How a three-helix minibinder meets the DUF6455 domain-containing protein from Roseovarius

What stands out most on this target? An arginine with an aspartate right beside it: two opposite charges, next to a greasy patch that a binder could also use. The target is the DUF6455 domain-containing protein from Roseovarius, and the binder is a minibinder of 91 residues built from three helices.

Target sequence: MPPLGDMRRHYWLVLDMARLAGVDLVAAFRDGRIDNKSWAAMVASCRMCGDVEACKDCLQDRSVGGEPPSGCRNRAKFTWLREEQKATIS

Starting binder sequence: MSLLERRRRKKRRYEEEFERYFEEAERLAERYKEDSPRYKRMIEEARRAFYRNLERLKEGSEYWEEIEDNVMIYIYGLQMIIKDLKRKLGL

The arginine is R30 and its neighbour is D31. Around them the site is mostly helical. V26, F29, L15 and W12 offer nonpolar surface, M7, R8 and Y11 lie along another stretch, and N36, A40 and R47 complete the face. In the starting design, helix 2 of the binder covers the charged pair: R38 forms a salt bridge with D31 while lying close to R30, and Y39 and M42 rest against R30 and V26. In the loop before it, D35 forms a salt bridge with R30. Helix 3 does the rest. M80 reaches L15, V26 and F29, Y76 covers M7, R8 and Y11 and hydrogen-bonds to R8, and D69 pairs with R47.

Nothing here was measured in a laboratory: the structures are modelled, and each effect is called from how a structure prediction model rates the interface. Whether any of these designs really binds is unknown. Each design is compared with the running best, which at first is the starting design.

Does Y39F + Y76F improve, impair or maintain predicted binding? Both changes remove a tyrosine hydroxyl from the binder, one on helix 2 and one on helix 3.

Result: Likely impairs, so the starting design stays the running best. Y39 lies against V26 and R30, and Y76 against M7, R8 and Y11, with a hydrogen bond to R8. With both phenylalanines, the model finds no placement it trusts. Phenylalanine cannot make that bond to R8, which may contribute, but the two changes are not separated here.

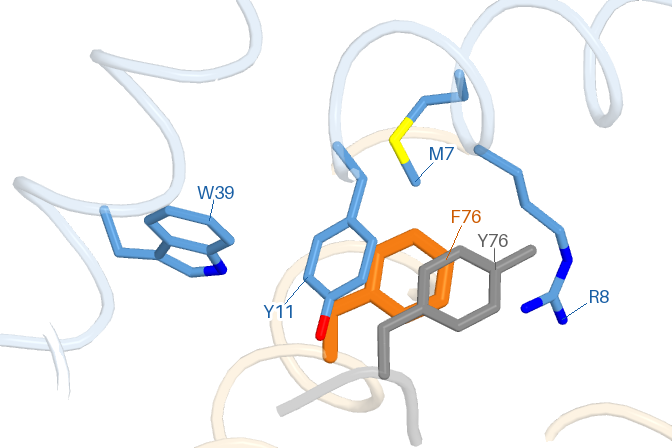
Close-up of Y76F, with the old side chain gray, the new one orange, and the target's M7, R8, Y11 and W39 blue. Here and below, any dashes link polar atoms that lie close in one sampled model; the text follows the consensus of the predictions, so the two can differ.

How would you characterise the effect of R38E + K88Y on predicted binding to the target? R38 is on the binder's helix 2, K88 near the end of helix 3.

Result: Unfavourable: predicted binding suffers, and the running best is unchanged. R38 pairs with D31 and also lies along R30, while K88 only grazes R30. The new design has no dependable pose, so its contacts cannot be read. A plausible reason is that glutamate would bring a negative charge to D31, where the arginine brings a positive one. The share due to K88Y is unknown.

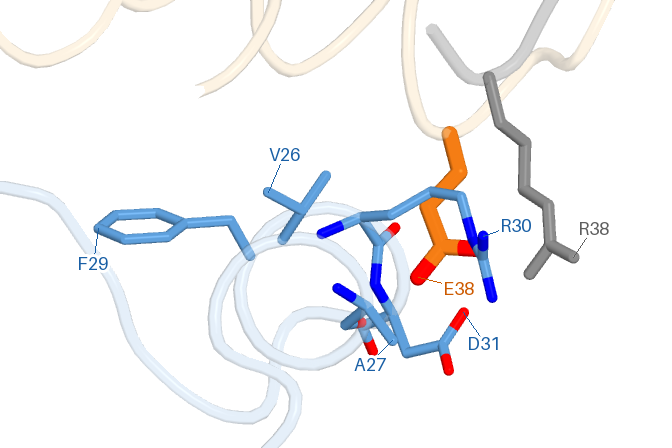
Close-up of R38E laid onto the earlier design's pose, with the target's V26, A27, F29, R30 and D31.

Could I trouble you to assess whether Y39F + D69N turns this into a better or a worse predicted binder? Y39 is on helix 2 and D69 at the start of the contacts made by helix 3.

Result: A worse binder, by prediction, and the starting design is kept. D69 touches M7 and forms a salt bridge with R47; Y39 rests on V26 and R30. Once more the model is unsure where the changed binder sits. Asparagine has no charge to offer R47, which may be part of the cost, though Y39F came along with it.

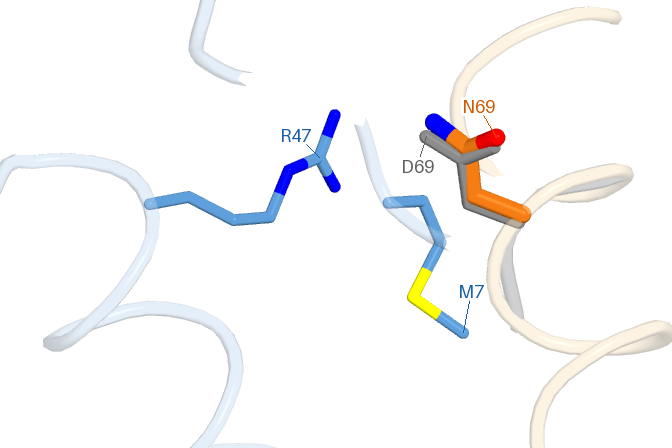
Close-up of D69N laid onto the earlier design's pose, with the target's M7 and R47.

Would you kindly tell me whether the E65Y + K83S variant is a gain or a loss for predicted binding, in your view? Both residues belong to the binder's helix 3.

Result: Seemingly a loss, and the running best stands. E65 has no lasting contact with the target, and K83 makes only a slight one with W12. The modelled pose of the new design is not reliable. The contacts before the change do not explain the drop.

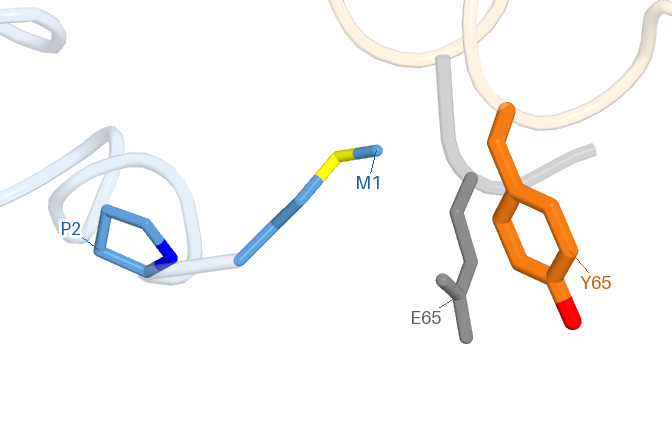
Close-up of E65Y, with the target's M1 and P2.

Gain, loss or no change in predicted binding from A46H? This position is on the binder's helix 2.

Result: Gain, and a large one; this design becomes the running best. The small A46 has no steady contact, whereas H46 lies against F29 and hydrogen-bonds to N36. Elsewhere, the backbone of Y76 lets go of its hydrogen bond to Y11. Histidine is larger, aromatic and polar, so it can plausibly serve both a ring and an amide where alanine reaches neither.

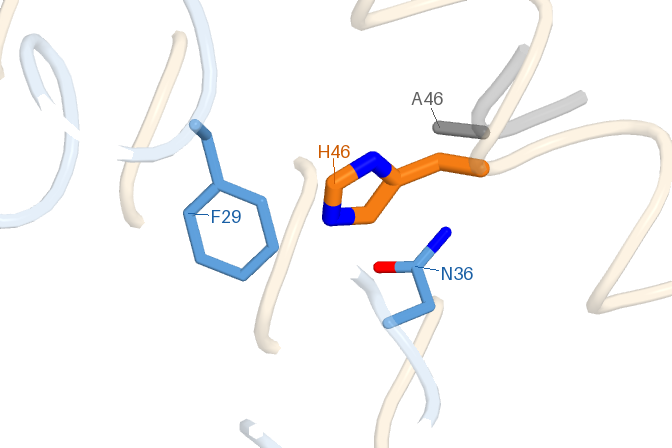
Close-up of A46H, with the target's F29 and N36.

Does R38M + Y74R give this binder better predicted affinity than the running best has? The first change is on helix 2, the second on helix 3.

Result: No, far poorer predicted affinity, so the A46H design is kept. M38 still covers R30, but the salt bridge with D31 is gone. R74 stays against N36, just as Y74 did. The hydrogen bond from H46 to N36 and the contact of I73 with M7 also disappear, while the backbone of Y76 regains its bond to Y11. The uncharged methionine cannot answer D31, a likely part of the loss, but Y74R may share the blame.

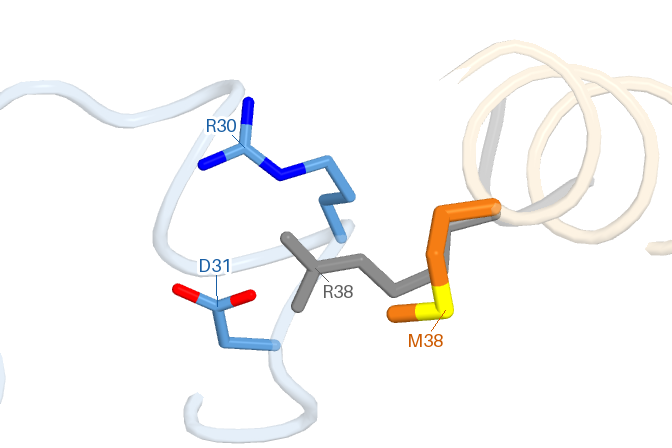
Close-up of R38M, with the target's R30 and D31.

Does I73L + Q79E improve, impair or maintain predicted binding? Both changes are on the binder's helix 3.

Result: Likely improves, and this design is carried forward. Q79 made only a faint contact with W12; E79 lies against W12 and forms a salt bridge with R8. L73 keeps M7, Y11, A40 and V43 but no longer meets W39. M80 and K83 now reach W12 as well, while H46 loses its hydrogen bond to N36. The new opposite charge facing R8 is a reasonable explanation, although the two changes are not tested apart.

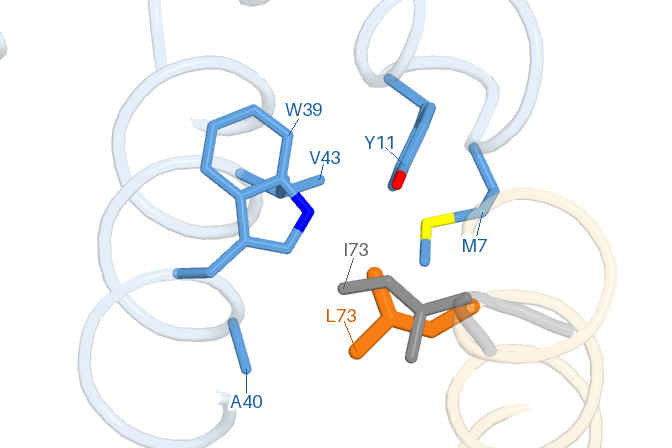
Close-up of I73L, with the target's M7, Y11, W39, A40 and V43.

How would you characterise the effect of Y76F alone on predicted binding? The residue is in the middle of the binder's helix 3 contacts.

Result: Strongly unfavourable: predicted binding suffers badly, and the running best remains. F76 covers the same M7, R8 and Y11 as the tyrosine. What goes missing lies elsewhere: the side chain of R41 drops its hydrogen bond to the backbone of R30, and M80 leaves W12. Only a hydroxyl has been removed, so its polarity probably matters here, yet the contacts at position 76 itself do not show how.

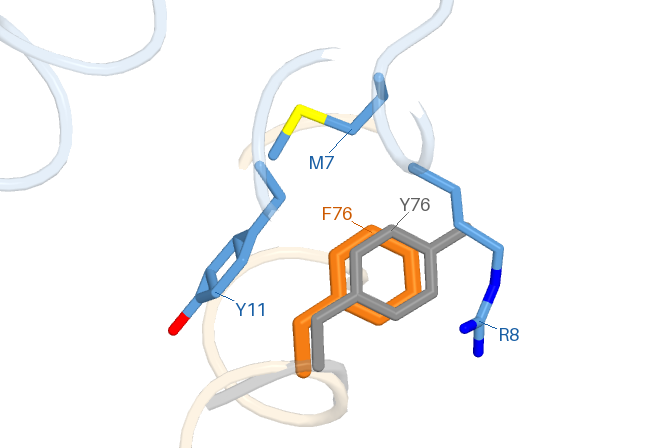
Close-up of Y76F, with the target's M7, R8 and Y11.

Could I trouble you to assess whether D35Y + A49L turns this into a better or a worse predicted binder? D35 is in the loop before helix 2, and A49 is on that helix.

Result: A better binder, by prediction, and the new running best. D35 gives up its salt bridge with R30, but Y35 lies against the same arginine. L49 covers N36, which A49 hardly reached. M80 adds Y11, and K88 forms a salt bridge with D24. In exchange, Y39 and M42 leave V26, and R41 loses its bond to the backbone of R30. The larger side chains probably add contact area, but neither change can be credited alone.

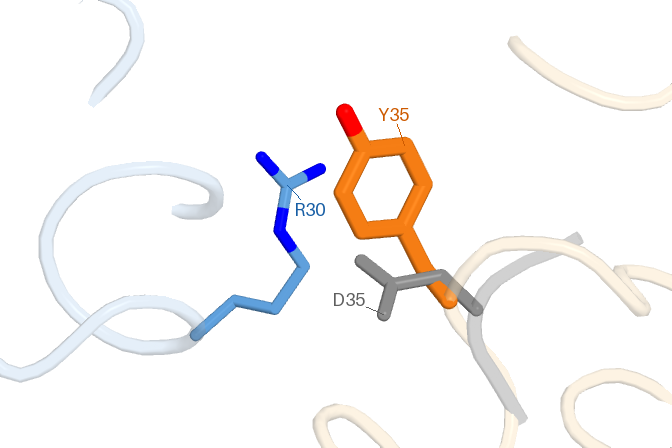
Close-up of D35Y, with the target's R30.

Would you kindly tell me whether the M80F variant is a gain or a loss for predicted binding, in your view? M80 is on the binder's helix 3.

Result: Seemingly a heavy loss, so the running best is kept. M80 touches Y11, W12, L15, V26 and F29; F80 holds only L15 and V26. Y35 and M42 both leave R30, and D69 leaves M7, which M72 picks up. Both side chains are nonpolar, so shape is the likelier issue: a rigid ring may fit less well than a flexible methionine.

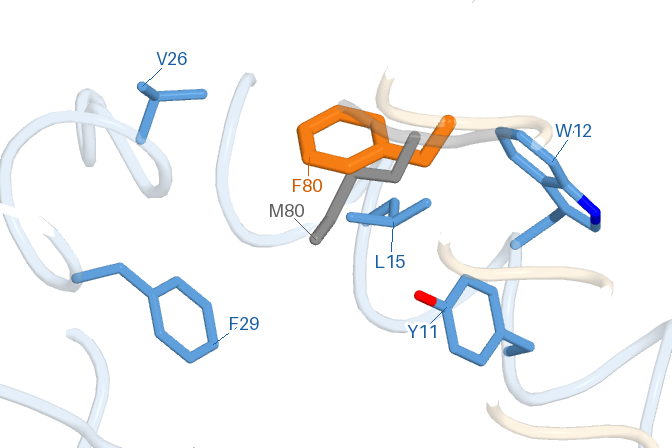
Close-up of M80F, with the target's Y11, W12, L15, V26 and F29.

Gain, loss or no change in predicted binding from M42L + K88W? M42 is on helix 2 and K88 near the end of helix 3.

Result: Loss, and the running best holds. L42 stays on F29 but no longer reaches R30. W88 has no steady contact, so the salt bridge between K88 and D24 is gone, along with the crowding of K88 against the like-charged R30. M72 gains M7 as D69 leaves it. Losing the positive charge opposite D24 may hurt, but the pair does not show which change costs more.

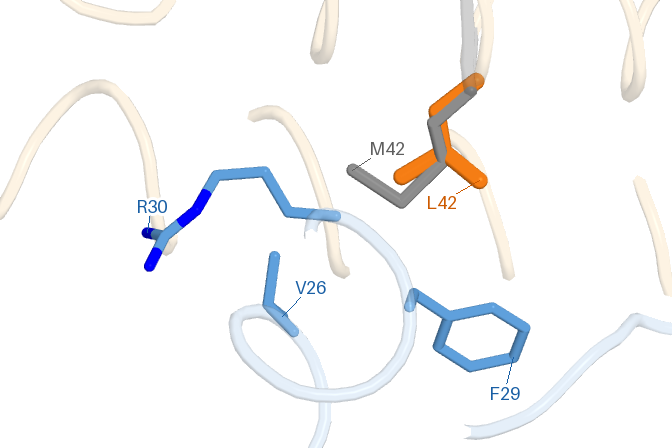
Close-up of M42L, with the target's V26, F29 and R30.

Does E15L give this binder better predicted affinity than the running best has? E15 is on the binder's helix 1.

Result: No, about equal predicted affinity, and the running best is not replaced. Neither E15 nor L15 of the binder has a steady contact with the target. That fits a position away from the interface.

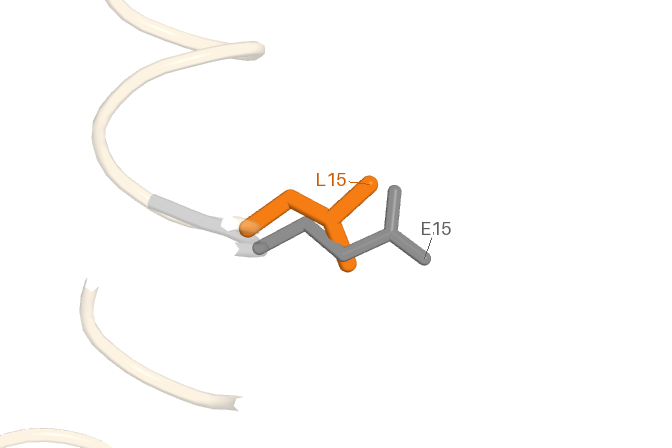
Close-up of E15L, with no target residue close enough to be drawn.

Does R38Q + M80F improve, impair or maintain predicted binding? One change is on helix 2, the other on helix 3.

Result: Likely impairs, and severely; the running best stays. Q38 still lies on R30 but loses the salt bridge with D31. F80 keeps W12, L15 and V26, without Y11 or F29. Y39 moves from R30 to V26, and M42 leaves R30. The ring at position 80 may again fit poorly, and the neutral glutamine may add to the loss.

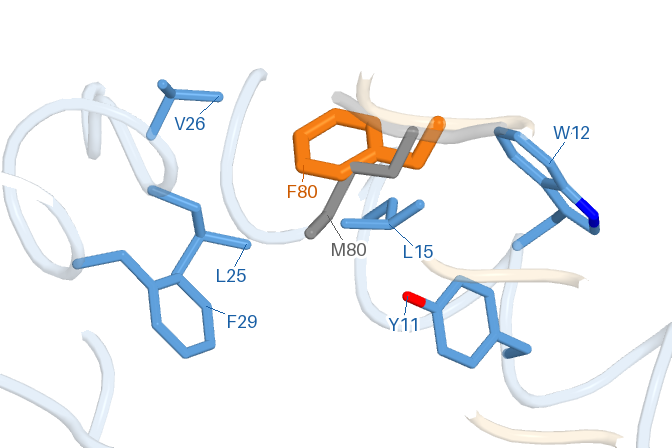
Close-up of M80F, with the target's Y11, W12, L15, L25, V26 and F29.

How would you characterise the effect of E45L + M80F on predicted binding? E45 is on the binder's helix 2, M80 on helix 3.

Result: Very unfavourable: predicted binding suffers greatly, and the running best is retained. E45 has only a marginal contact with N36, while M80 touches five target residues. The model gives no trustworthy pose for the pair. M80F alone already predicts a large loss, so the part played by E45L remains unclear.

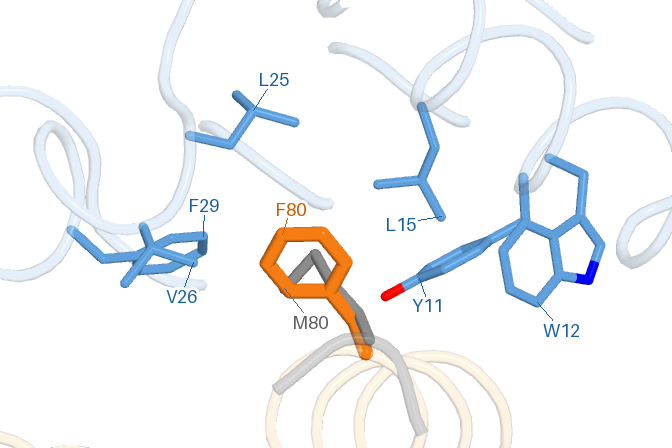
Close-up of M80F beside the target's Y11, W12, L15, L25, V26 and F29.

Could I trouble you to assess whether L49R + G77A turns this into a better or a worse predicted binder? L49 is on helix 2, G77 on helix 3.

Result: A much worse binder, by prediction, so the running best is kept. R49 hardly meets N36, where L49 rested. Several hydrogen bonds appear: H46 to N36, and the backbones of Y76 and A77 to Y11. M80, however, leaves W12. The added bonds do not make up for the drop, and the contacts do not fully explain it or separate the two changes.

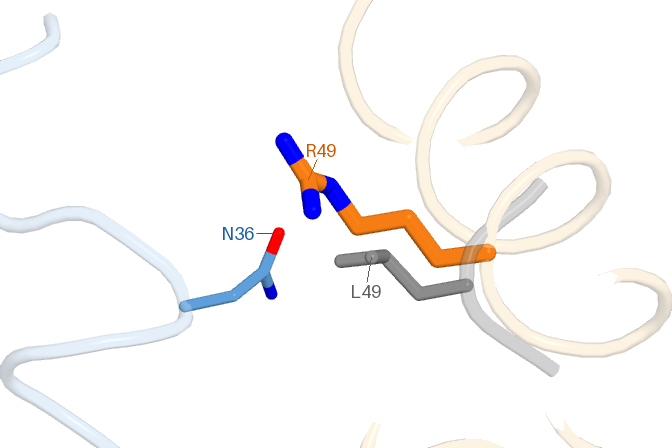
Close-up of L49R, with the target's N36.

Would you kindly tell me whether the Y63D variant is a gain or a loss for predicted binding, in your view? Y63 is in a loop of the binder.

Result: Seemingly neither; a wash, and the running best stays. Neither the tyrosine nor the aspartate has a steady contact with the target, so even a large change of side chain has little to act on there.

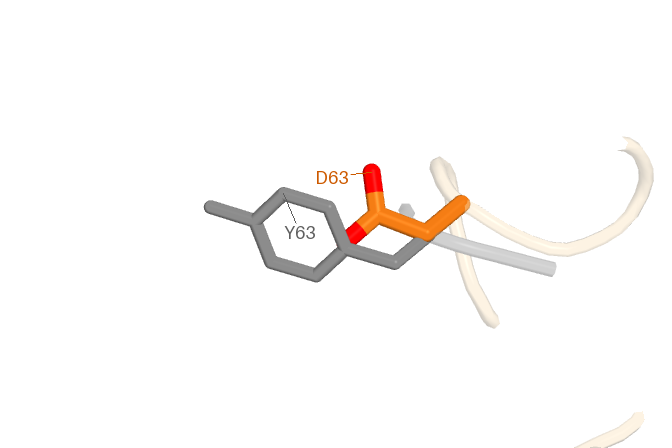
Close-up of Y63D, with no target residue close enough to be drawn.

Which design is the overall best? The one carrying D35Y, A46H, A49L, I73L and Q79E, predicted to be far better than the start, with a confidently modelled interface.

Final binder sequence: MSLLERRRRKKRRYEEEFERYFEEAERLAERYKEYSPRYKRMIEEHRRLFYRNLERLKEGSEYWEEIEDNVMLYIYGLEMIIKDLKRKLGL

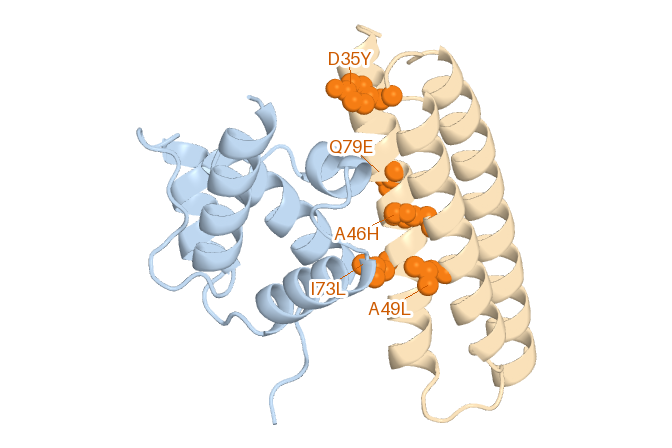
The whole final complex, with the target pale blue, the binder pale orange, and the side chains that differ from the start as orange spheres.

What does this target want from a binder, as far as the predictions favor anything? At position 80, a flexible nonpolar methionine facing Y11, W12, L15, V26 and F29; phenylalanine is predicted to be far worse alone and in both combinations. At 76, a tyrosine over M7, R8 and Y11, since removing its hydroxyl alone predicts a large loss. At 38, a positive side chain for D31: glutamate, methionine and glutamine all come out worse, though always with a second change.

The remaining lessons are softer. Negative residues at 69 and 79 suit R47 and R8, and a lysine at 88 suits D24. An aromatic residue at 35 and a nonpolar one at 49 appear to suit R30 and N36, and methionine at 42 reaches both F29 and R30. Histidine at 46 predicts a large gain when introduced, yet has no lasting contact in the final model, so its role there is uncertain. Avoid giving up charges that pair with the target, and expect little from positions such as 15 and 63 that do not touch it.